# Mutating a minibinder against a bacterial N-acetyltransferase

A surface that mixes exposed aromatic rings with charges of both signs poses a double problem: a binder must cover the rings without stranding the charges away from water or a partner. The target here, [ribosomal protein bS18]-alanine N-acetyltransferase from Latilactobacillus, presents such a surface to a helical minibinder of 91 residues.

Target sequence: MIDDQPFYLARASQSDIPALIDIERSVYGGKTPWDRWAFASELSKRRTSIYLVLCQGSEVVAFVGAWFSTNEAHIANIAVRPSFQKRGIGHFLVHEVVALARDYPSQKITLEVRTGNTGAQSVYRRMGFKVVKTRRNYYVQEKEDAFSMCRILSQ

Starting binder sequence: MLSKEEREDRLMIFVYDYVKRNHPEIVLGPFMFNPRKQTPYEKAKEAAFEVLKEVKGIEDEEEQEKAFKKIFKERFKKLYPELKEELKKNQ

Modelled complex:
Amino acid sequence: MIDDQPFYLARASQSDIPALIDIERSVYGGKTPWDRWAFASELSKRRTSIYLVLCQGSEVVAFVGAWFSTNEAHIANIAVRPSFQKRGIGHFLVHEVVALARDYPSQKITLEVRTGNTGAQSVYRRMGFKVVKTRRNYYVQEKEDAFSMCRILSQ
Amino acid sequence: MLSKEEREDRLMIFVYDYVKRNHPEIVLGPFMFNPRKQTPYEKAKEAAFEVLKEVKGIEDEEEQEKAFKKIFKERFKKLYPELKEELKKNQ
């Protein structure tokens, strides 16, 4: 669970796009890997692409987006505003996407995590994810590999 | 009737959707991001903006959109081998 702060979770809407872009700028050094057109497209799909925003008051502090099919749910984008990081928000958002994937239903859910991020890996393993593939140089900026982790949901 | 900005946004959404559907590796997550280089997706967008300039003079909205999509697909097909090679060099 998120700390005792009064947060709420909602589906992202087109009006949230400026906030999503702002969060990306804060996380990725002023650049935005996903732009307004990518977000507009993904938010318009409603069933096969779902974005959730976590808000405190009127401020969007984090988001997660995932692509859904019956074979697989895939976490495509997740970001937490720096001032709210290291408070379990990222892991909370993954937990919520797992629930959406079960309701879809998807047979499995996947994500990528840095090979050096052993803390997140440990949390994901406790959530039932297992490493299924190593992707070399997935994080090009840091020249760091990623693990693709997968959790089977077919129960 | 769509505004000029709304029409441009619709065309750029088409660009994202086309690239994602045909070559999803070009638009995959922020984790393949090098801040000192244009990303492959940024290069595809640059090509799309060039095509917008080329079709600017077409008066009919439906004809302009049709021309944009045709020219962008052709331009992207020529660009893609370069983008693919860039992705391989970072693996």

All structures and effects come from computational prediction, with nothing measured in a laboratory. Each trial mutates the parent sequence, meaning the best design up to that point.

## 1. F31G and M32F

Predicted engagement of the target by the F31G/M32F variant is essentially unchanged. Binder Phe31 only grazes target Tyr138 and Tyr139, so its ring may have little to contribute in this pose. Binder Met32 rests against target Tyr138, whereas Phe32 finds no lasting partner. The starting design remains the parent sequence.

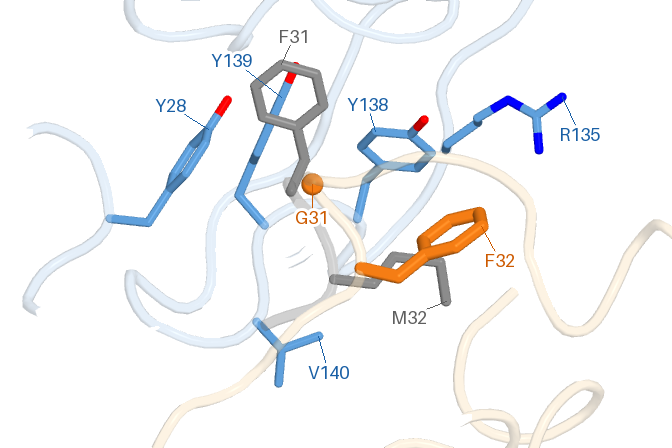
F31G and M32F near target Tyr138, Tyr139 and Val140, with old side chains in gray, new ones in orange and target residues in blue. Throughout, dashed lines are the polar contacts of just the one model drawn; the discussion ignores those that don't recur across predictions.

## 2. Y16N, L28F and K37L

Together, Y16N, L28F and K37L are predicted to strongly disfavor complex formation. Binder Tyr16 originally lies against target Ala38, Ser41 and Glu42 and hydrogen-bonds to the glutamate. Binder Leu28 meets target Trp67, and binder Lys37 skims target Lys31. Asparagine may be too short to replace the tyrosine, but the variant cannot be placed reliably and no single mutation can be blamed. All three are dropped.

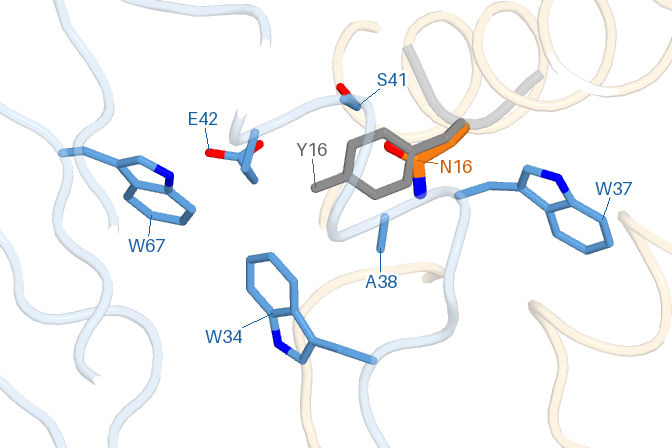
Y16N beside target Ala38, Ser41 and Glu42.

## 3. F33L and Y41R

For F33L with Y41R, modelled binding deteriorates sharply relative to the parent sequence, which is retained. Beforehand, binder Phe33 covers target Lys31 and Pro33, and binder Tyr41 hydrogen-bonds to target Asp35. Arginine could in principle pair with that aspartate, but no dependable binding geometry emerges. The shape of one or both rings may matter.

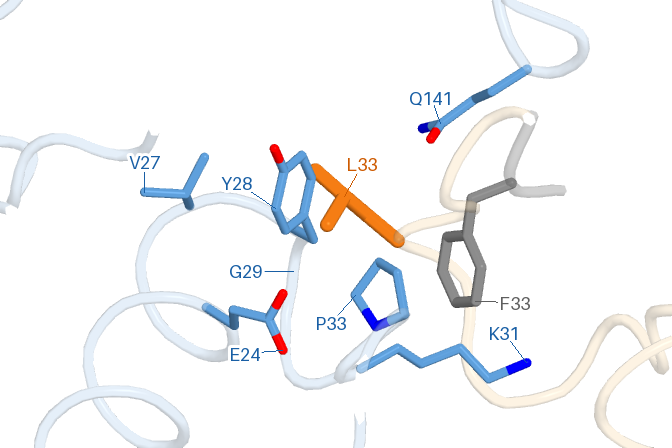
F33L near target Lys31 and Pro33, with the variant superimposed on the earlier pose.

## 4. M12R and F31K

The computed effect of M12R and F31K on binding is highly unfavorable. Binder Met12 helps enclose target Trp37, while binder Phe31 has only glancing contacts. Putting charges at these nonpolar positions plausibly carries a desolvation cost, although the variant's placement is too uncertain to show it. Neither mutation is kept.

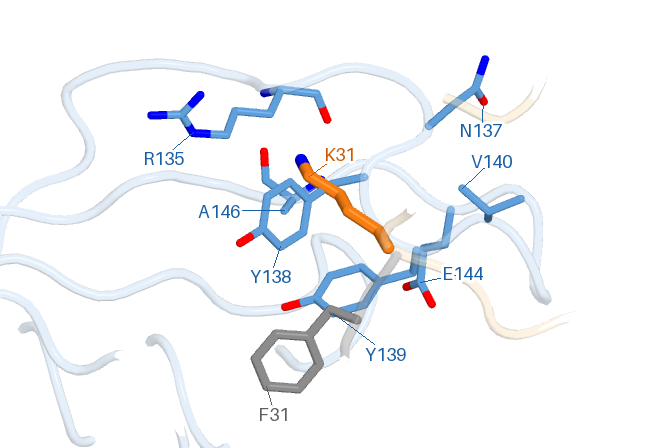
F31K near target Tyr138, Tyr139 and Val140, with the variant superimposed on the earlier pose.

## 5. N34M, E42Q and K45H

With N34M, E42Q and K45H, predicted binding weakens greatly. Binder Asn34 and Glu42 scarcely reach the target, but binder Lys45 forms a salt bridge with target Asp35 and lies against Trp37. Histidine is shorter and mostly neutral, making K45H the natural suspect, though it is not tested alone and the variant has no trustworthy pose. The parent sequence stands.

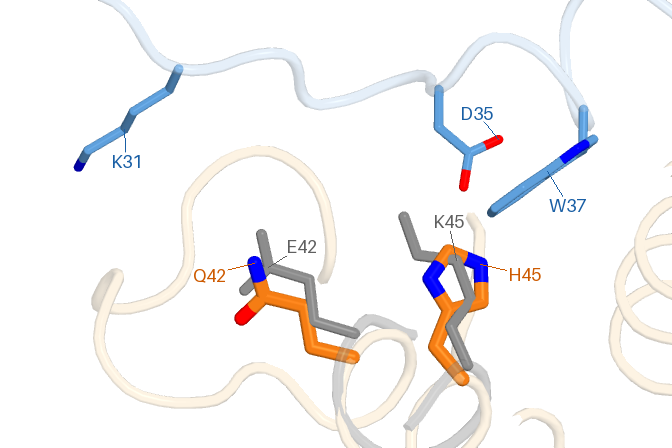
K45H and E42Q beside target Lys31, Asp35 and Trp37.

## 6. K20R and G29A

The K20R/G29A variant is expected to bind the target better. Binder Arg20 keeps the lysine's salt bridge to target Glu42 and its contact with Trp67, and now also leans on target Lys45 despite their like charges. Binder Ala29 has no persistent contact, but alanine may steady the second helix better than glycine.

Nearby, binder Pro24 gains contact with target Trp67, and binder Val27 gains a backbone hydrogen bond to target Trp34, while binder Lys45 loses its packing against target Asp35. The credit cannot be divided, and both mutations enter the parent sequence.

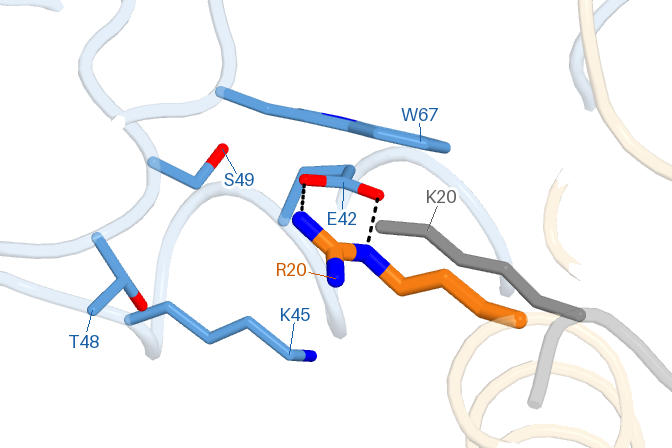
K20R among target Glu42, Lys45 and Trp67.

## 7. A29G, A48G and G57D

Modelled engagement by the A29G/A48G/G57D variant stays about level. None of these binder positions holds a stable contact beforehand, and the restored Gly29 merely brushes target Pro33. This hints that Arg20 matters more than Ala29, although the accompanying mutations cloud the comparison. The parent sequence is unchanged.

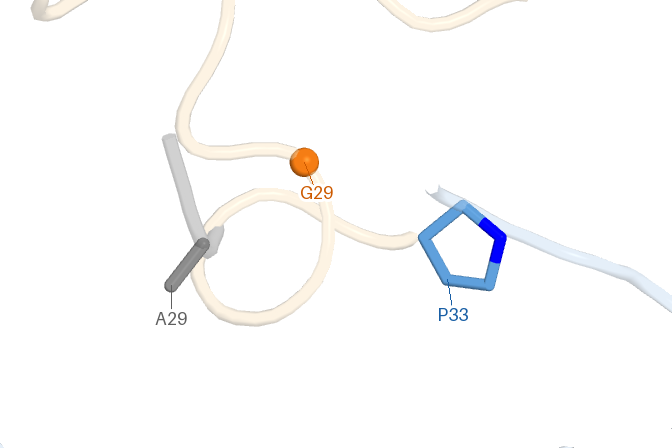
A29G near target Pro33, with the old binder superimposed on the new pose.

## 8. M32F, N34P and N90H

M32F, N34P and N90H are together predicted to favor complex formation. Binder Met32, which now lies on target Pro33 and Trp34, gives way to a phenylalanine against target Tyr138. Binder Phe31 gains packing against target Tyr28 and Pro33. Binder position 34 shifts from target Gln141 to Val140, which position 90 touches both before and after.

The adjacent phenylalanines thus engage separate aromatic patches, perhaps helped by proline stiffening the loop. M32F brings no gain alongside F31G in trial 1, so any benefit from it appears to depend on context. All three mutations are carried forward.

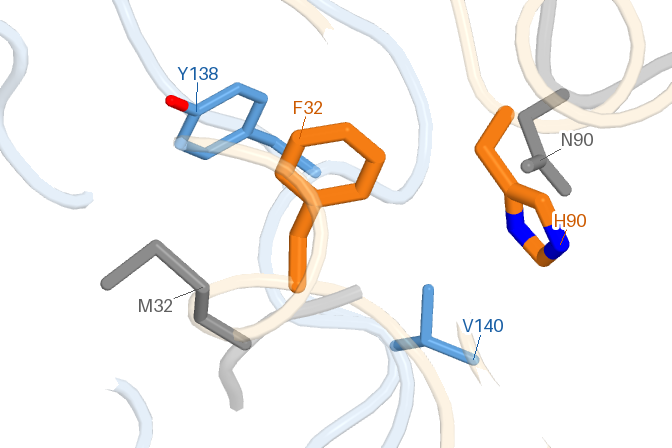
M32F and N90H with target Tyr138 and Val140, the old binder superimposed on the new pose.

## 9. F31N and F32M

For F31N with F32M, computed binding deteriorates relative to the parent sequence. Binder Phe31 nestles among target Tyr28, Pro33, Trp34 and Asn77, whereas the small, polar Asn31 only skims the target loop from Tyr138 to Val140. Binder Met32 retains just a trace of the contact with target Tyr138. Lost aromatic packing is the likely cause, and both phenylalanines stay.

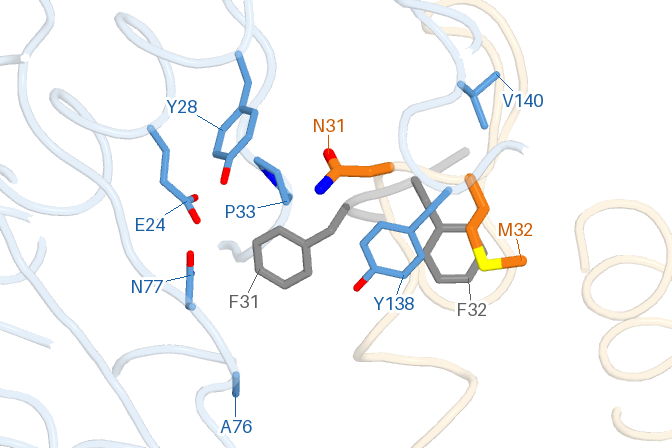
F31N and F32M among target Tyr28, Pro33, Asn77 and Tyr138.

## 10. M12W, P35Q and H90Q

The predicted effect of M12W, P35Q and H90Q on binding is unfavorable. Binder Trp12 still meets target Trp37, but binder Lys45 and Phe49 no longer pack there, suggesting that the larger ring crowds them out. The glutamines give up the packing of binder Pro35 on target Gln141 and binder His90 on target Val140, and binder Pro34 also leaves Val140. Either region could explain the decline, and the variant is discarded.

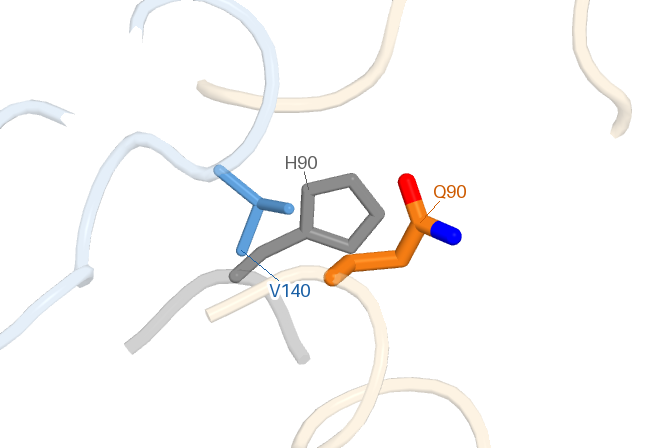
H90Q near target Val140, with the old binder superimposed on the new pose.

## 11. L28R and F33N

With L28R and F33N, modelled binding weakens. Binder Leu28 sits against target Trp67 and Ala76; Arg28 keeps Trp67 and adds a salt bridge to target Glu72 and a hydrogen bond to His74. Binder position 33 is marginal before and after.

Binder Ala29 gains contact with target Tyr138 as binder Phe32 loses it, and the backbone bond from binder Val27 to target Trp34 disappears. These losses may offset the new polar pairs. Neither mutation is adopted.

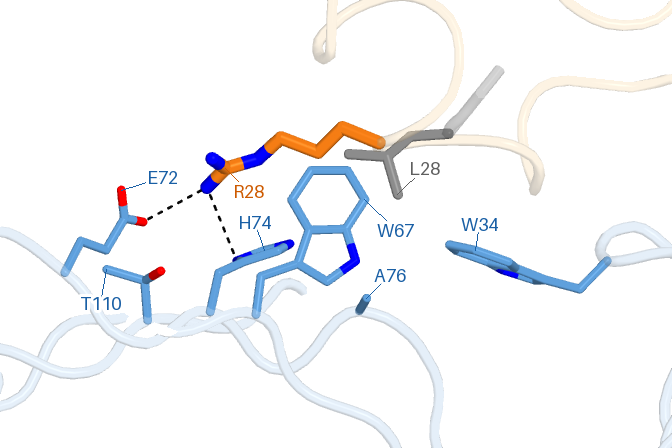
L28R among target Trp67, Glu72, His74 and Ala76.

## 12. L28R and R36D

The L28R/R36D variant is expected to bind about as well as the parent sequence, which stays in place. Binder Arg28 again pairs with target Glu72 and His74, now close to the like charge of target Arg135. Binder position 36 has no stable contact in either form. Binder Phe32 trades target Tyr138 for Tyr28, and binder Gln91 gains a backbone hydrogen bond with target Arg136, while binder Pro30 leaves target Pro33. Gains and losses may roughly cancel.

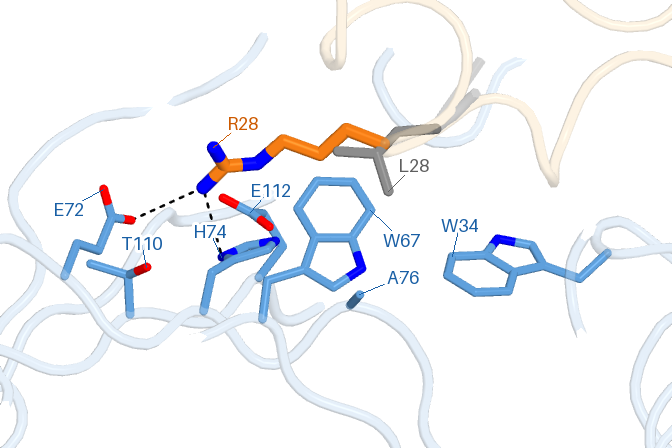
L28R with target Trp67, Glu72, His74 and Glu112.

## 13. L28R and E61D

Predicted engagement by the L28R/E61D variant falls steeply. Binder Arg28 makes the same bonds to target Glu72 and His74, and binder position 61 stays off the interface. Binder Val27 and Phe31 lose their respective hydrogen bond and packing with target Trp34, but the contacts do not explain so large a drop. The variant is dropped, and none of these three pairings turns the added salt bridge into a gain.

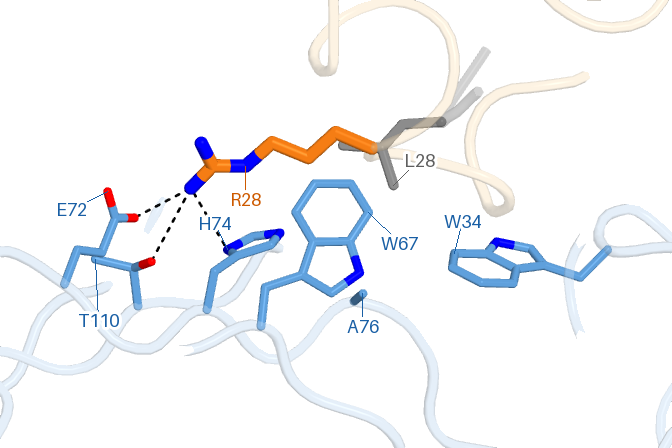
L28R with target Trp34, Trp67, Glu72 and His74.

## 14. D9L and R20M

D9L and R20M are computed to strongly disfavor complex formation. Binder Leu9 cannot reproduce the salt bridge from Asp9 to target Arg36 or its hydrogen bond to target Trp37. Binder Met20 still reaches target Trp67 but has no charge for target Glu42. The salt bridge from binder Asp17 to target Lys45 also goes, as do the Pro24 and Val27 contacts the binder gains in trial 6. Nonpolar side chains seem poor substitutes in this charged network, and neither is kept.

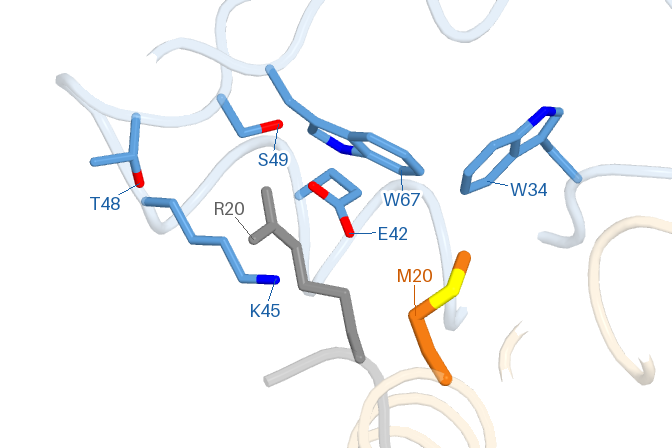
R20M among target Glu42, Lys45 and Trp67.

## 15. P30I, F33N and R36D

With P30I, F33N and R36D, predicted binding holds steady. Binder Ile30 keeps the proline's contact with target Pro33 and adds Trp34, while binder positions 33 and 36 remain peripheral. Binder Val27 exchanges its backbone bond to target Trp34 for packing, and binder Leu28 gains a backbone bond to target Tyr138. Lost contacts with target Asn77 and Val140 may balance the gains. The parent sequence is retained.

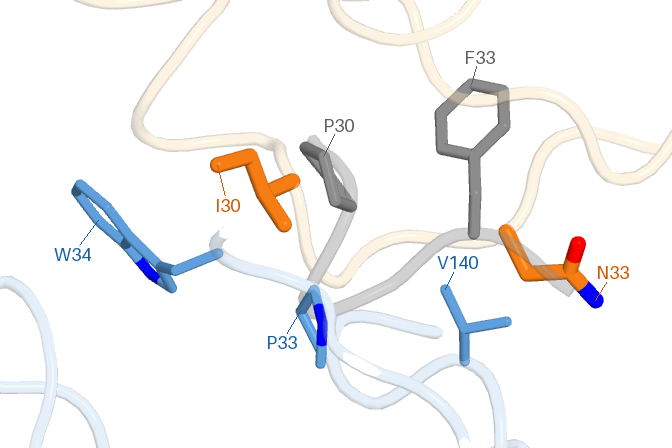
P30I and F33N near target Pro33, Trp34 and Val140.

## The resulting design and what the target favors

The best design comes from trial 8 and carries K20R, G29A, M32F, N34P and N90H. It is predicted to bind far better than the start, with a confidently modelled interface.

Final binder sequence: MLSKEEREDRLMIFVYDYVRRNHPEIVLAPFFFPPRKQTPYEKAKEAAFEVLKEVKGIEDEEEQEKAFKKIFKERFKKLYPELKEELKKHQ

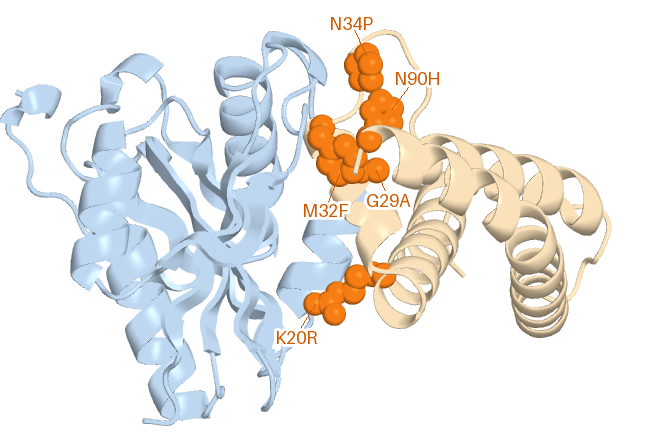
The final complex, with the target in pale blue, the binder in pale orange and side chains that differ from the start as orange spheres.

The predictions favor matched polar groups along the binder's first helix: Asp9 for target Arg36, Asp17 for target Lys45, and Tyr16 and Arg20 for target Glu42. From the third helix, binder Tyr41 and Lys45 hold target Asp35. Binder Met12, Ile13, Lys45 and Phe49 surround target Trp37.

Further along, they favor nonpolar packing: binder Pro24, Val27 and Leu28 against target Trp67, an aromatic ring at binder position 31 for target Tyr28, Pro33 and Trp34, and another at 32 for target Tyr138. Binder Pro34, Pro35 and His90 cover target Val140 and Gln141. In the final background, binder positions 29, 30, 33 and 36 appear more tolerant.

Because every trial combines mutations, advice on single positions remains an inference. The predictions argue against replacing the salt-bridging residues with neutral ones, putting charge or extra bulk at binder position 12, and removing the paired phenylalanines once they are engaged. They also give no reason to trade binder Leu28 for arginine, despite the extra salt bridge.